# Mutations in an antibody Fv against YafQ

The target is the bacterial mRNA interferase YafQ.

Target sequence (residues cited without a prefix): MYTLRMQGKFKRDLKLCAKRGYDMSLMWYAAGMLYETGILPPMYLTHRLKGKFSGYYECHITPDWLLIWYISGNEIVFVSTGTHSDLLDR

Starting Fv (heavy chain H: and light chain L:, each numbered sequentially): VH: EVQLVESGAEVKKPGSSVKVSCKASGGTFSSSFISWVRQAPGQGLEWMGRIFVRYGQTRYAQKFQGRVTITADESTSTAYMELSSLRSEDTAVYYCARSNYDDFGAAFEYWGQGTTVTVSS VL: QSALTQPASVSGSLGQSVTISCTGTSSDVVIGLFVSWYQQHPGKAPNLMIYDDDRASGVSNRFSGSKSGNTASLTISGLQAEDEADYYCSSLASNFRVVFGGGTKLTVL

Computed backbone of the complex, before any changes:
């Protein structure tokens, strides 16, 4: 099992997603699976980011709802979450 | 208004089980965590476990693993906590508490009134 | 399991400020990113005061929370007689379990 950590930006992003009425239970379910095994089922379309963001992972909680994290030792660090639009300028 | 109403006080013998109910009204029951927290006389708060109502997913404090079962019934908006193999040190007030997903499931904004369980022979 | 450590008691005079600390006893158990504070008067259920860096609905701005490293603090300014109560911190641990501190009795002198 992994240790989960959250960056301050991720916590702010979660509050925004909740305010928008997103089904936050989907995020908690995905986070639970990452805690248990570090792996998400294929339907999440998990992939590694490249270039400036090398070492980061991205998945789709829903088609328009992204989750970005990286792994450091036994830690999974949540970096950001939101729509493609929310993340394009970041 | 969100309210959590617990079942009445119970007196139990050692070795028996107790099942406490927590009926929720107001708010969205299926999208919440229901936690159970106990407090022995003169002691602090002790988290026992929680249920993620929509998926029936539970997490229990290691101390209670194997003795506690938390369930929920969405049709009645009621959560249950069953504690088995009761001992005198299980004498306590048992609270249900509710948190929402937007507080990351860690903040208990709503509390039941508490159910006193007395275990004596 | 690791516990959150709080002082057993603190005291302050009317109108003054007090700070109650909450320190994780193991970095592996405490996330350190999310701490809540509860007030409990005798015979009553706990009442949520602070959740992360936000006040709960209806809570006076005399109550504030802060965090540095593996220590969270609750500060109560302008102490009033009704602030005399037990105070508990809690945290969502990295294993998705909740832990409570041992509690702090606040006496208002």
């Amino acid at each position: 099992m992994y240790t989960l950590r959250m960056q301050g930006k991720f916590k702010r992003d979660l509050k925004l997603c909740a305010k928008r009425g997103y089904d936050m239970s989907l995020m908690w379910y995905a986070a639970g699976m990452l805690y248990e095994t570090g792996i998400l089922p294929p339907m999440y379309l998990t992939h590694r980011l490249k270039g400036k963001f090398s070492g980061y992972y991205e998945c789709h909680i829903t088609p328009d709802w992204l989750l970005i994290w990286y792994i450091s030792g036994n830690e999974i660090v949540f970096v950001s979450t939101g729509t493609h639009s929310d993340l394009l300028d970041r | 208004e969100v309210q959590l109403v617990e079942s009445g006080a119970e007196v139990k013998k050692p070795g028996s089980s107790v099942k406490v109910s927590c009926k929720a009204s107001g708010g969205t029951f299926s999208s919440s965590f229901i936690s159970w927290v106990r407090q022995a006389p003169g002691q602090g708060l002790e988290w026992m476990g929680r249920i993620f109502v929509r998926y029936g997913q539970t997490r229990y404090a290691q101390k209670f693993q194997g003795r506690v079962t938390i369930t929920a019934d969405e049709s009645t908006s009621t959560a249950y906590m069953e504690l088995s193999s009761l001992r005198s040190e299980d004498t306590a007030v048992y609270y249900c508490a509710r948190s929402n997903y937007d507080d990351f499931g860690a903040a208990f904004e709503y509390w039941g009134q508490g159910t006193t369980v007395t275990v004596s022979s | 399991q690791s516990a959150l450590t709080q002082p057993a008691s603190v005291s302050g005079s009317l109108g003054q400020s007090v700070t109650i600390s909450c320190t994780g006893t193991s970095s592996d158990v405490v996330i350190g990113l999310f701490v809540s504070w509860y007030q409990q008067h005798p015979g009553k259920a706990p009442n949520l005061m602070i959740y992360d860096d936000d006040r709960a609905s209806g809570v006076s701005n005399r109550f504030s929370g802060s965090k540095s490293g593996n220590t969270a603090s609750l500060t109560i300014s302008g102490l009033q007689a009704e602030d005399e109560a037990d105070y508990y911190c809690s945290s969502l641990a990295s294993n998705f379990r909740v832990v409570f501190g041992g509690g702090t009795k606040l006496t208002v002198l």

All structures and binding outcomes here are predictions from modeled complexes, not measurements.

## H:R54->K

In CDR-H2, H:R54 forms a salt bridge with the target's D23 and a hydrogen bond to S25. When lysine takes its place, predicted affinity falls, and the starting design remains the parent. The mutant cannot be placed reliably on the target. Since the charge is conserved, arginine's reach and hydrogen-bonding geometry probably matter.

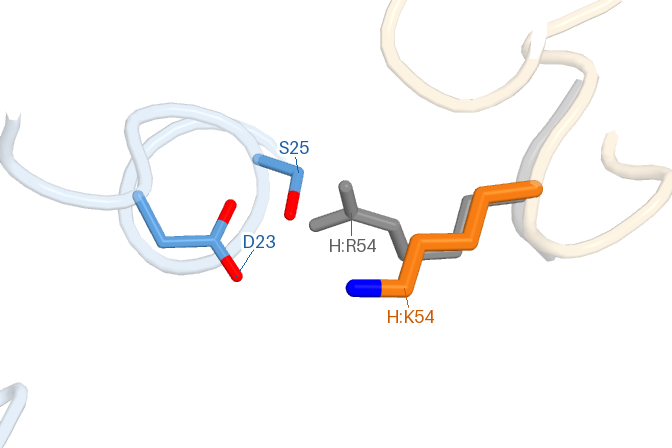
H:R54->K laid onto the parent's pose, with the old side chain gray, the new one orange, and target residues D23 and S25 blue. Each close-up shows one of several predicted models, with close polar atoms joined by dashes; the text counts only contacts that most of the models share.

## H:Y101->V

H:Y101, in CDR-H3, lies against M24 and S25 and has a backbone hydrogen bond with W28. The modeled complex suggests that valine here tightens binding greatly, and this mutant becomes the parent.

H:V101 contacts M24 and W28. Elsewhere, H:Y55 meets S25, H:Q57 hydrogen-bonds to W28, and L:F96 reaches Y35. A compact hydrophobic residue may let the neighboring loops settle closer to this target helix.

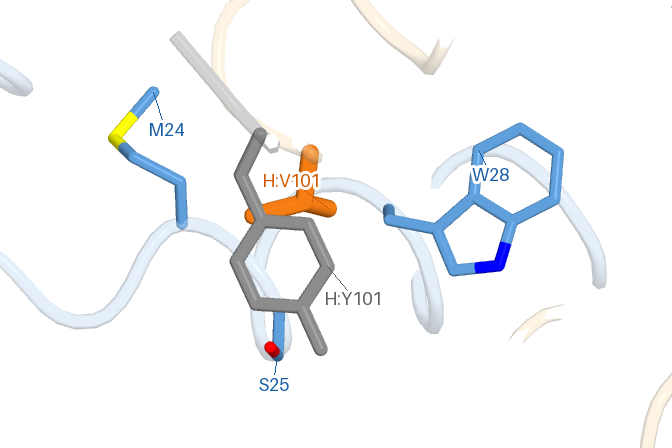
H:Y101->V beside target residues M24, S25 and W28.

## L:F34->L

Leucine replaces L:F34, a CDR-L1 residue resting on M6 and K11. Binding is predicted to be much weaker than the parent's, so phenylalanine stays. Modeling yields no dependable arrangement of the complex, leaving the cause uncertain. Leucine is still hydrophobic, but its branched shape may fit this spot poorly.

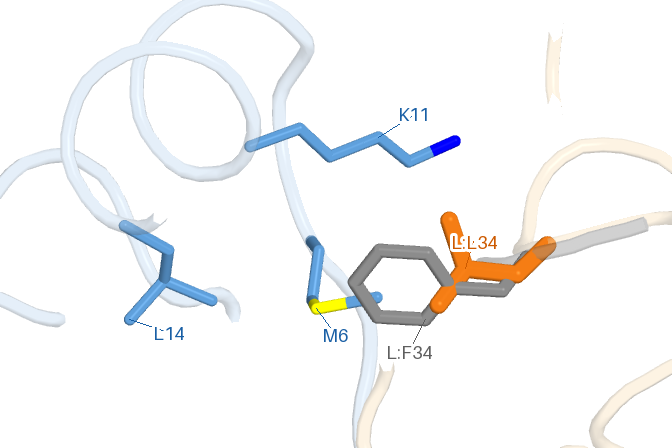
L:F34->L with target residues M6, K11 and L14.

## L:F96->R

L:F96 in CDR-L3, here changed to arginine, contacts L4, W28, A31 and Y35. The mutant's modeled grip on the target loosens sharply, and the mutation is dropped. No trustworthy pose emerges. A likely reason is the cost of stripping water from a charged group to bury it in a largely nonpolar patch.

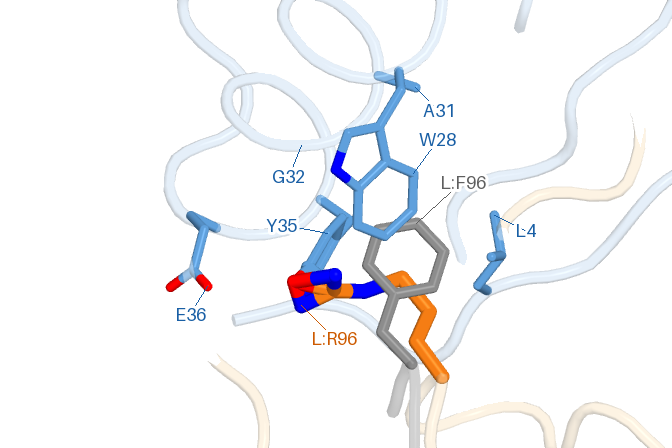
L:F96->R among target residues L4, W28, A31, G32, Y35 and E36.

## L:V98->I

L:V98, also in CDR-L3, has no persistent contact with the target. With isoleucine there, computed affinity increases over the parent's, and the mutation is carried forward.

L:I98 makes no lasting contact either, but L:N95 exchanges its packing against Y35 for a backbone hydrogen bond with that residue. The larger side chain may act indirectly, by adjusting how the loop sits.

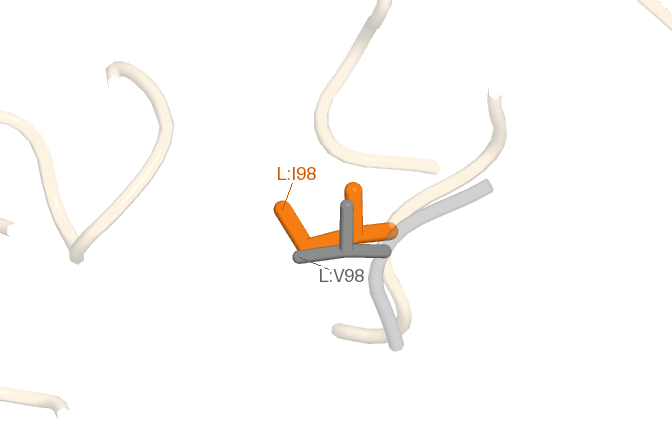
L:V98->I, with no target residue near enough to draw.

## H:Y55->F and L:F96->L

This mutant removes the hydroxyl of H:Y55, which touches S25 and Y29 from CDR-H2, and substitutes leucine for L:F96, which touches L4, W28, A31 and Y35. When both mutations enter the binder, predicted affinity rises, and the pair joins the parent.

H:F55 keeps both partners, while L:L96 keeps all but A31. L:N95 regains its packing against Y35, and L:D52 loses a salt bridge to K15. Both sites appear to suit nonpolar side chains, although neither mutation can be credited separately.

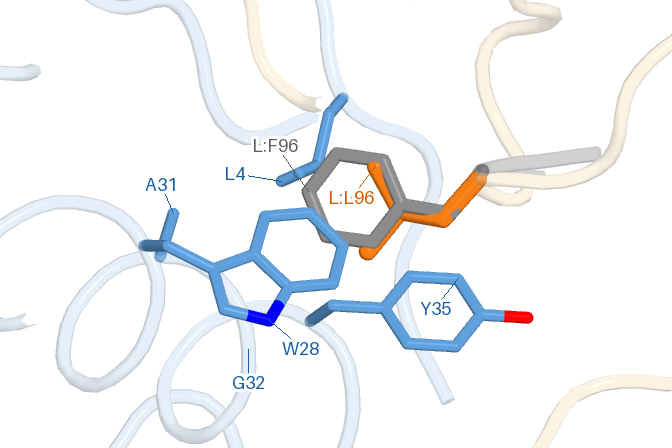
L:F96->L with target residues L4, W28, A31, G32 and Y35.

## H:F52->M and H:F104->A

Methionine replaces H:F52, which leans on S25 and W28 from CDR-H2, and alanine replaces H:F104, which extends from CDR-H3 among M6, L14, M27, W28 and A31. The modeled complex suggests that the pair loosens binding, and neither is kept.

H:M52 retains the old contacts and adds Y29, but H:A104 reaches only W28. Amid other rearrangements, the hydrogen bonds from H:R54 to S25 and H:Q57 to W28 disappear. Lost hydrophobic burial is a plausible cause, though this mutant alone cannot apportion the effect.

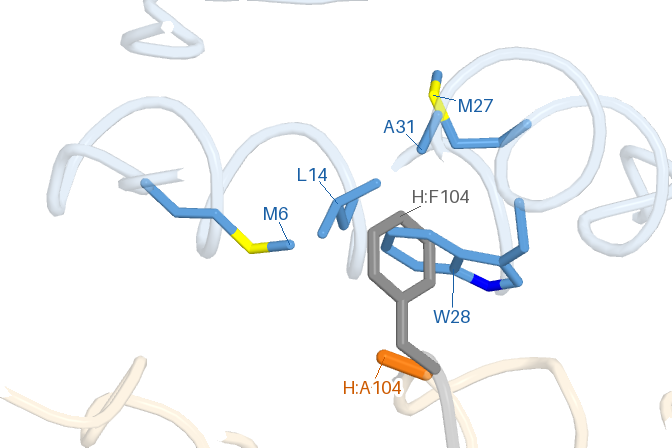
H:F104->A with target residues M6, L14, M27, W28 and A31.

## H:S32->T and H:F104->A

Here the same truncation of H:F104 within its nonpolar pocket accompanies threonine at H:S32, a CDR-H1 position with no stable target contact. The prediction is for greatly weakened binding, and the parent stands.

H:T32 does not engage the target, and H:A104 again touches only W28. That tryptophan loses its contacts with H:F33 and H:Q57. Gains elsewhere, including a salt bridge from L:D52 to K15, apparently cannot make up for the vacated pocket.

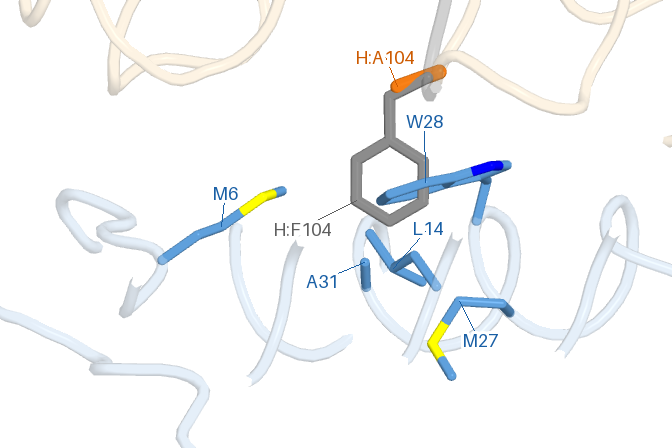
H:F104->A facing target residues M6, L14, M27, W28 and A31.

## H:F104->A

Alanine now replaces H:F104 alone, removing the ring that contacts M6, L14, M27, W28 and A31. The predicted grip on the target loosens severely, so phenylalanine is retained.

Of those contacts only W28 survives, and H:F33, H:Q57 and H:V101 each lose an interaction with it. New hydrogen bonds involving H:V101 and L:R97 do not compensate. The truncation is thus sufficient for a large loss, probably because the ring both fills the pocket and steadies its neighbors around W28.

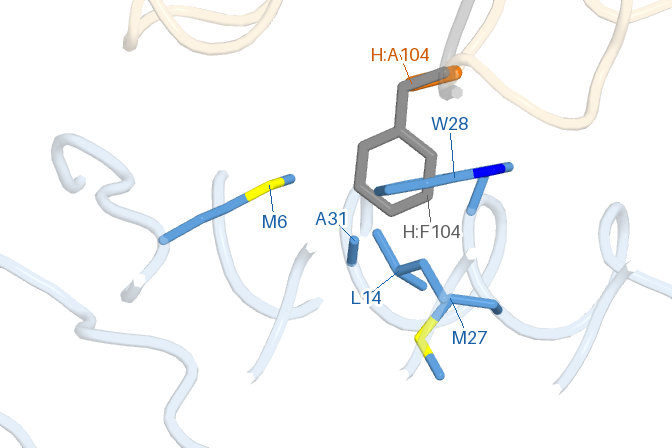
The single mutation H:F104->A with target residues M6, L14, M27, W28 and A31.

## H:F104->A and L:L33->D

Removal of the pocket-filling H:F104 ring is paired with aspartate at L:L33, a CDR-L1 residue that lies along L4, R5 and M6 and has a backbone hydrogen bond with K11. Relative to the parent, expected affinity decreases steeply, and both mutations are discarded.

L:D33 contacts K11 and forms a salt bridge with it, but gives up the strand from L4 to M6. H:A104 holds only W28. The new charge pair seems a poor substitute for so much packing, although the aspartate's own effect is not isolated.

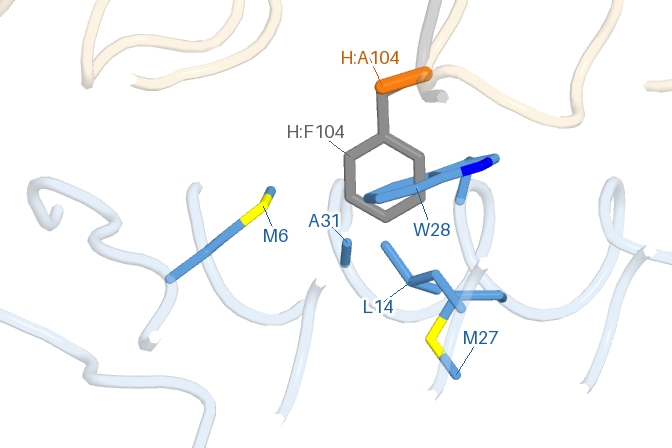
H:F104->A set against target residues M6, L14, M27, W28 and A31.

## H:F52->T and H:R59->M

Both mutations fall in CDR-H2, where H:F52 contacts S25 and W28, and H:R59 rests against Y35 while forming a salt bridge with E36. When threonine and methionine replace them, predicted affinity falls far below that of the parent, which is retained.

H:T52 touches S25 but not W28, and H:M59 merely grazes Y35, with no charge to offer E36. Either loss could account for the result, and both may contribute.

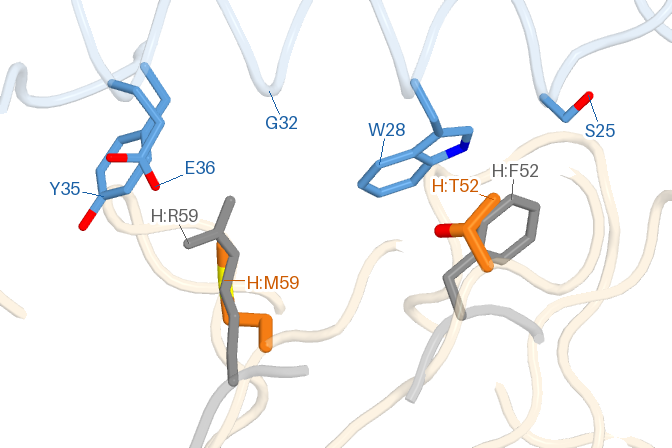
H:F52->T and H:R59->M with target residues S25, W28, G32, Y35 and E36.

## H:F52->M

Methionine alone now replaces the H:F52 ring beside S25 and W28. The model suggests looser binding than the parent's, and the mutation is not adopted.

H:M52 keeps both partners, while L:D52 gains a salt bridge to K15 and L:R97 a hydrogen bond to Y35, so the contacts do not explain the decline. A rigid ring may simply fit against W28 better than a flexible chain. The effects also appear not to add, since this mutation combined with H:F104->A costs less than H:F104->A alone.

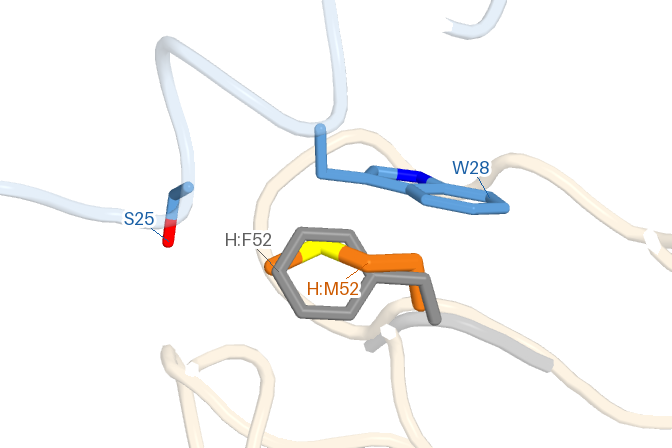
H:F52->M beside target residues S25 and W28.

## H:E109->D

Aspartate shortens H:E109, a CDR-H3 residue without sustained target contact. Binding is predicted to be essentially unchanged, and the parent is kept. H:D109 likewise stays out of the interface, which probably explains the tolerance. A salt bridge between L:D53 and K15 is lost at no evident cost.

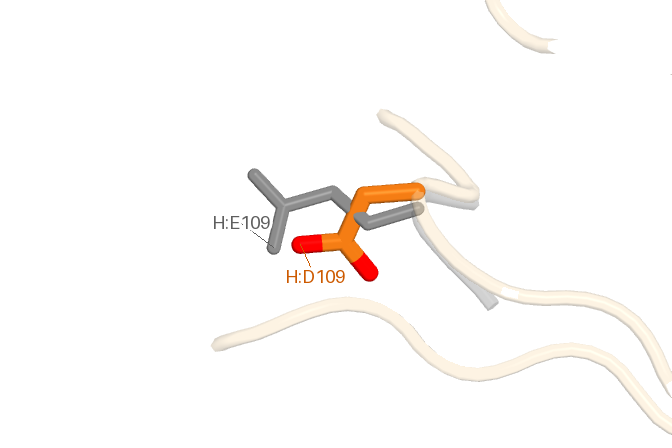
H:E109->D, with no target residue close enough to show.

## L:F34->M

Methionine takes the place of L:F34, against M6 and K11. The computed grip neither tightens nor loosens appreciably, so the parent keeps phenylalanine.

L:M34 contacts only K11, suggesting that neither the ring nor its M6 contact is essential. A flexible, unbranched chain may adapt to a space that leucine fits poorly.

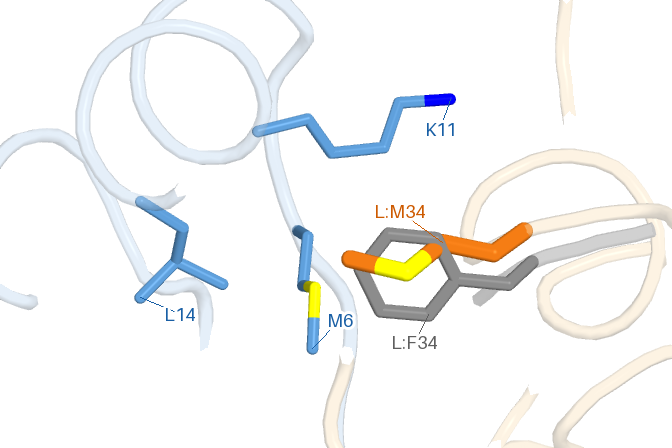
L:F34->M with target residues M6, K11 and L14.

## H:R54->H

In the parent, H:R54 pairs with D23 and both touches and hydrogen-bonds to S25. Following the change to histidine, modeled affinity decreases, and arginine stays.

H:H54 makes no consistent target contact, although H:F55 and H:Q57 gain packing against W28. Shorter and mostly neutral, histidine probably cannot sustain the salt bridge. Together with the lysine result, this points to a preference for arginine's guanidinium group.

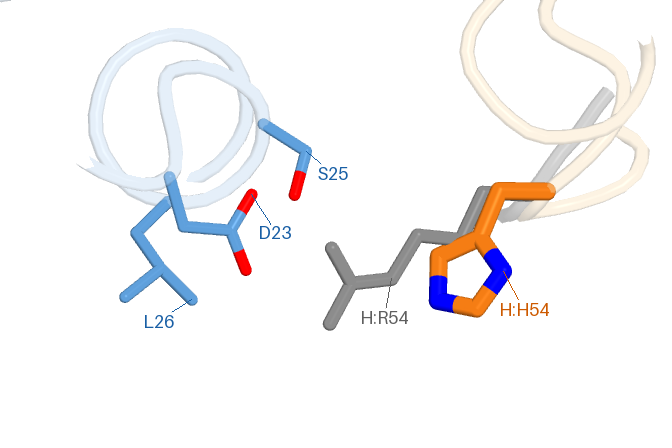
H:R54->H with target residues D23, S25 and L26.

## The resulting design and what YafQ favors

The best design carries H:Y55->F, H:Y101->V, L:F96->L and L:V98->I. Its interface is modeled with confidence, and it is predicted to bind far better than the starting Fv.

Final sequence: VH: EVQLVESGAEVKKPGSSVKVSCKASGGTFSSSFISWVRQAPGQGLEWMGRIFVRFGQTRYAQKFQGRVTITADESTSTAYMELSSLRSEDTAVYYCARSNVDDFGAAFEYWGQGTTVTVSS VL: QSALTQPASVSGSLGQSVTISCTGTSSDVVIGLFVSWYQQHPGKAPNLMIYDDDRASGVSNRFSGSKSGNTASLTISGLQAEDEADYYCSSLASNLRIVFGGGTKLTVL

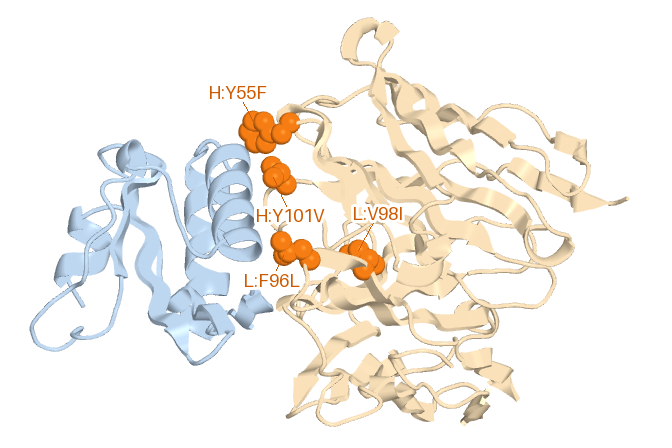
The whole final complex, with the target pale blue, the binder pale orange, and side chains that differ from the start as orange spheres.

The predictions favor a hydrophobic core around the target's W28. It comprises a large ring at H:104 reaching toward M6, L14, M27 and A31, phenylalanine at H:52, compact valine at H:101, and leucine or phenylalanine at L:96. Phenylalanine suits H:55, phenylalanine or methionine serves at L:34, and isoleucine at L:98 seems to help indirectly.

At the rim, the predictions favor arginine at H:54 for D23 and S25. The best model also pairs H:R59 with E36, sets L:D52, L:D53 and L:D54 against K11 and K15, and lays L:L33 along the target strand, although no single mutant tests these roles.

The changes predicted to be worth avoiding are truncation of H:F104, arginine at L:96, leucine at L:34, loss of the H:F52 ring, and lysine or histidine in place of H:R54.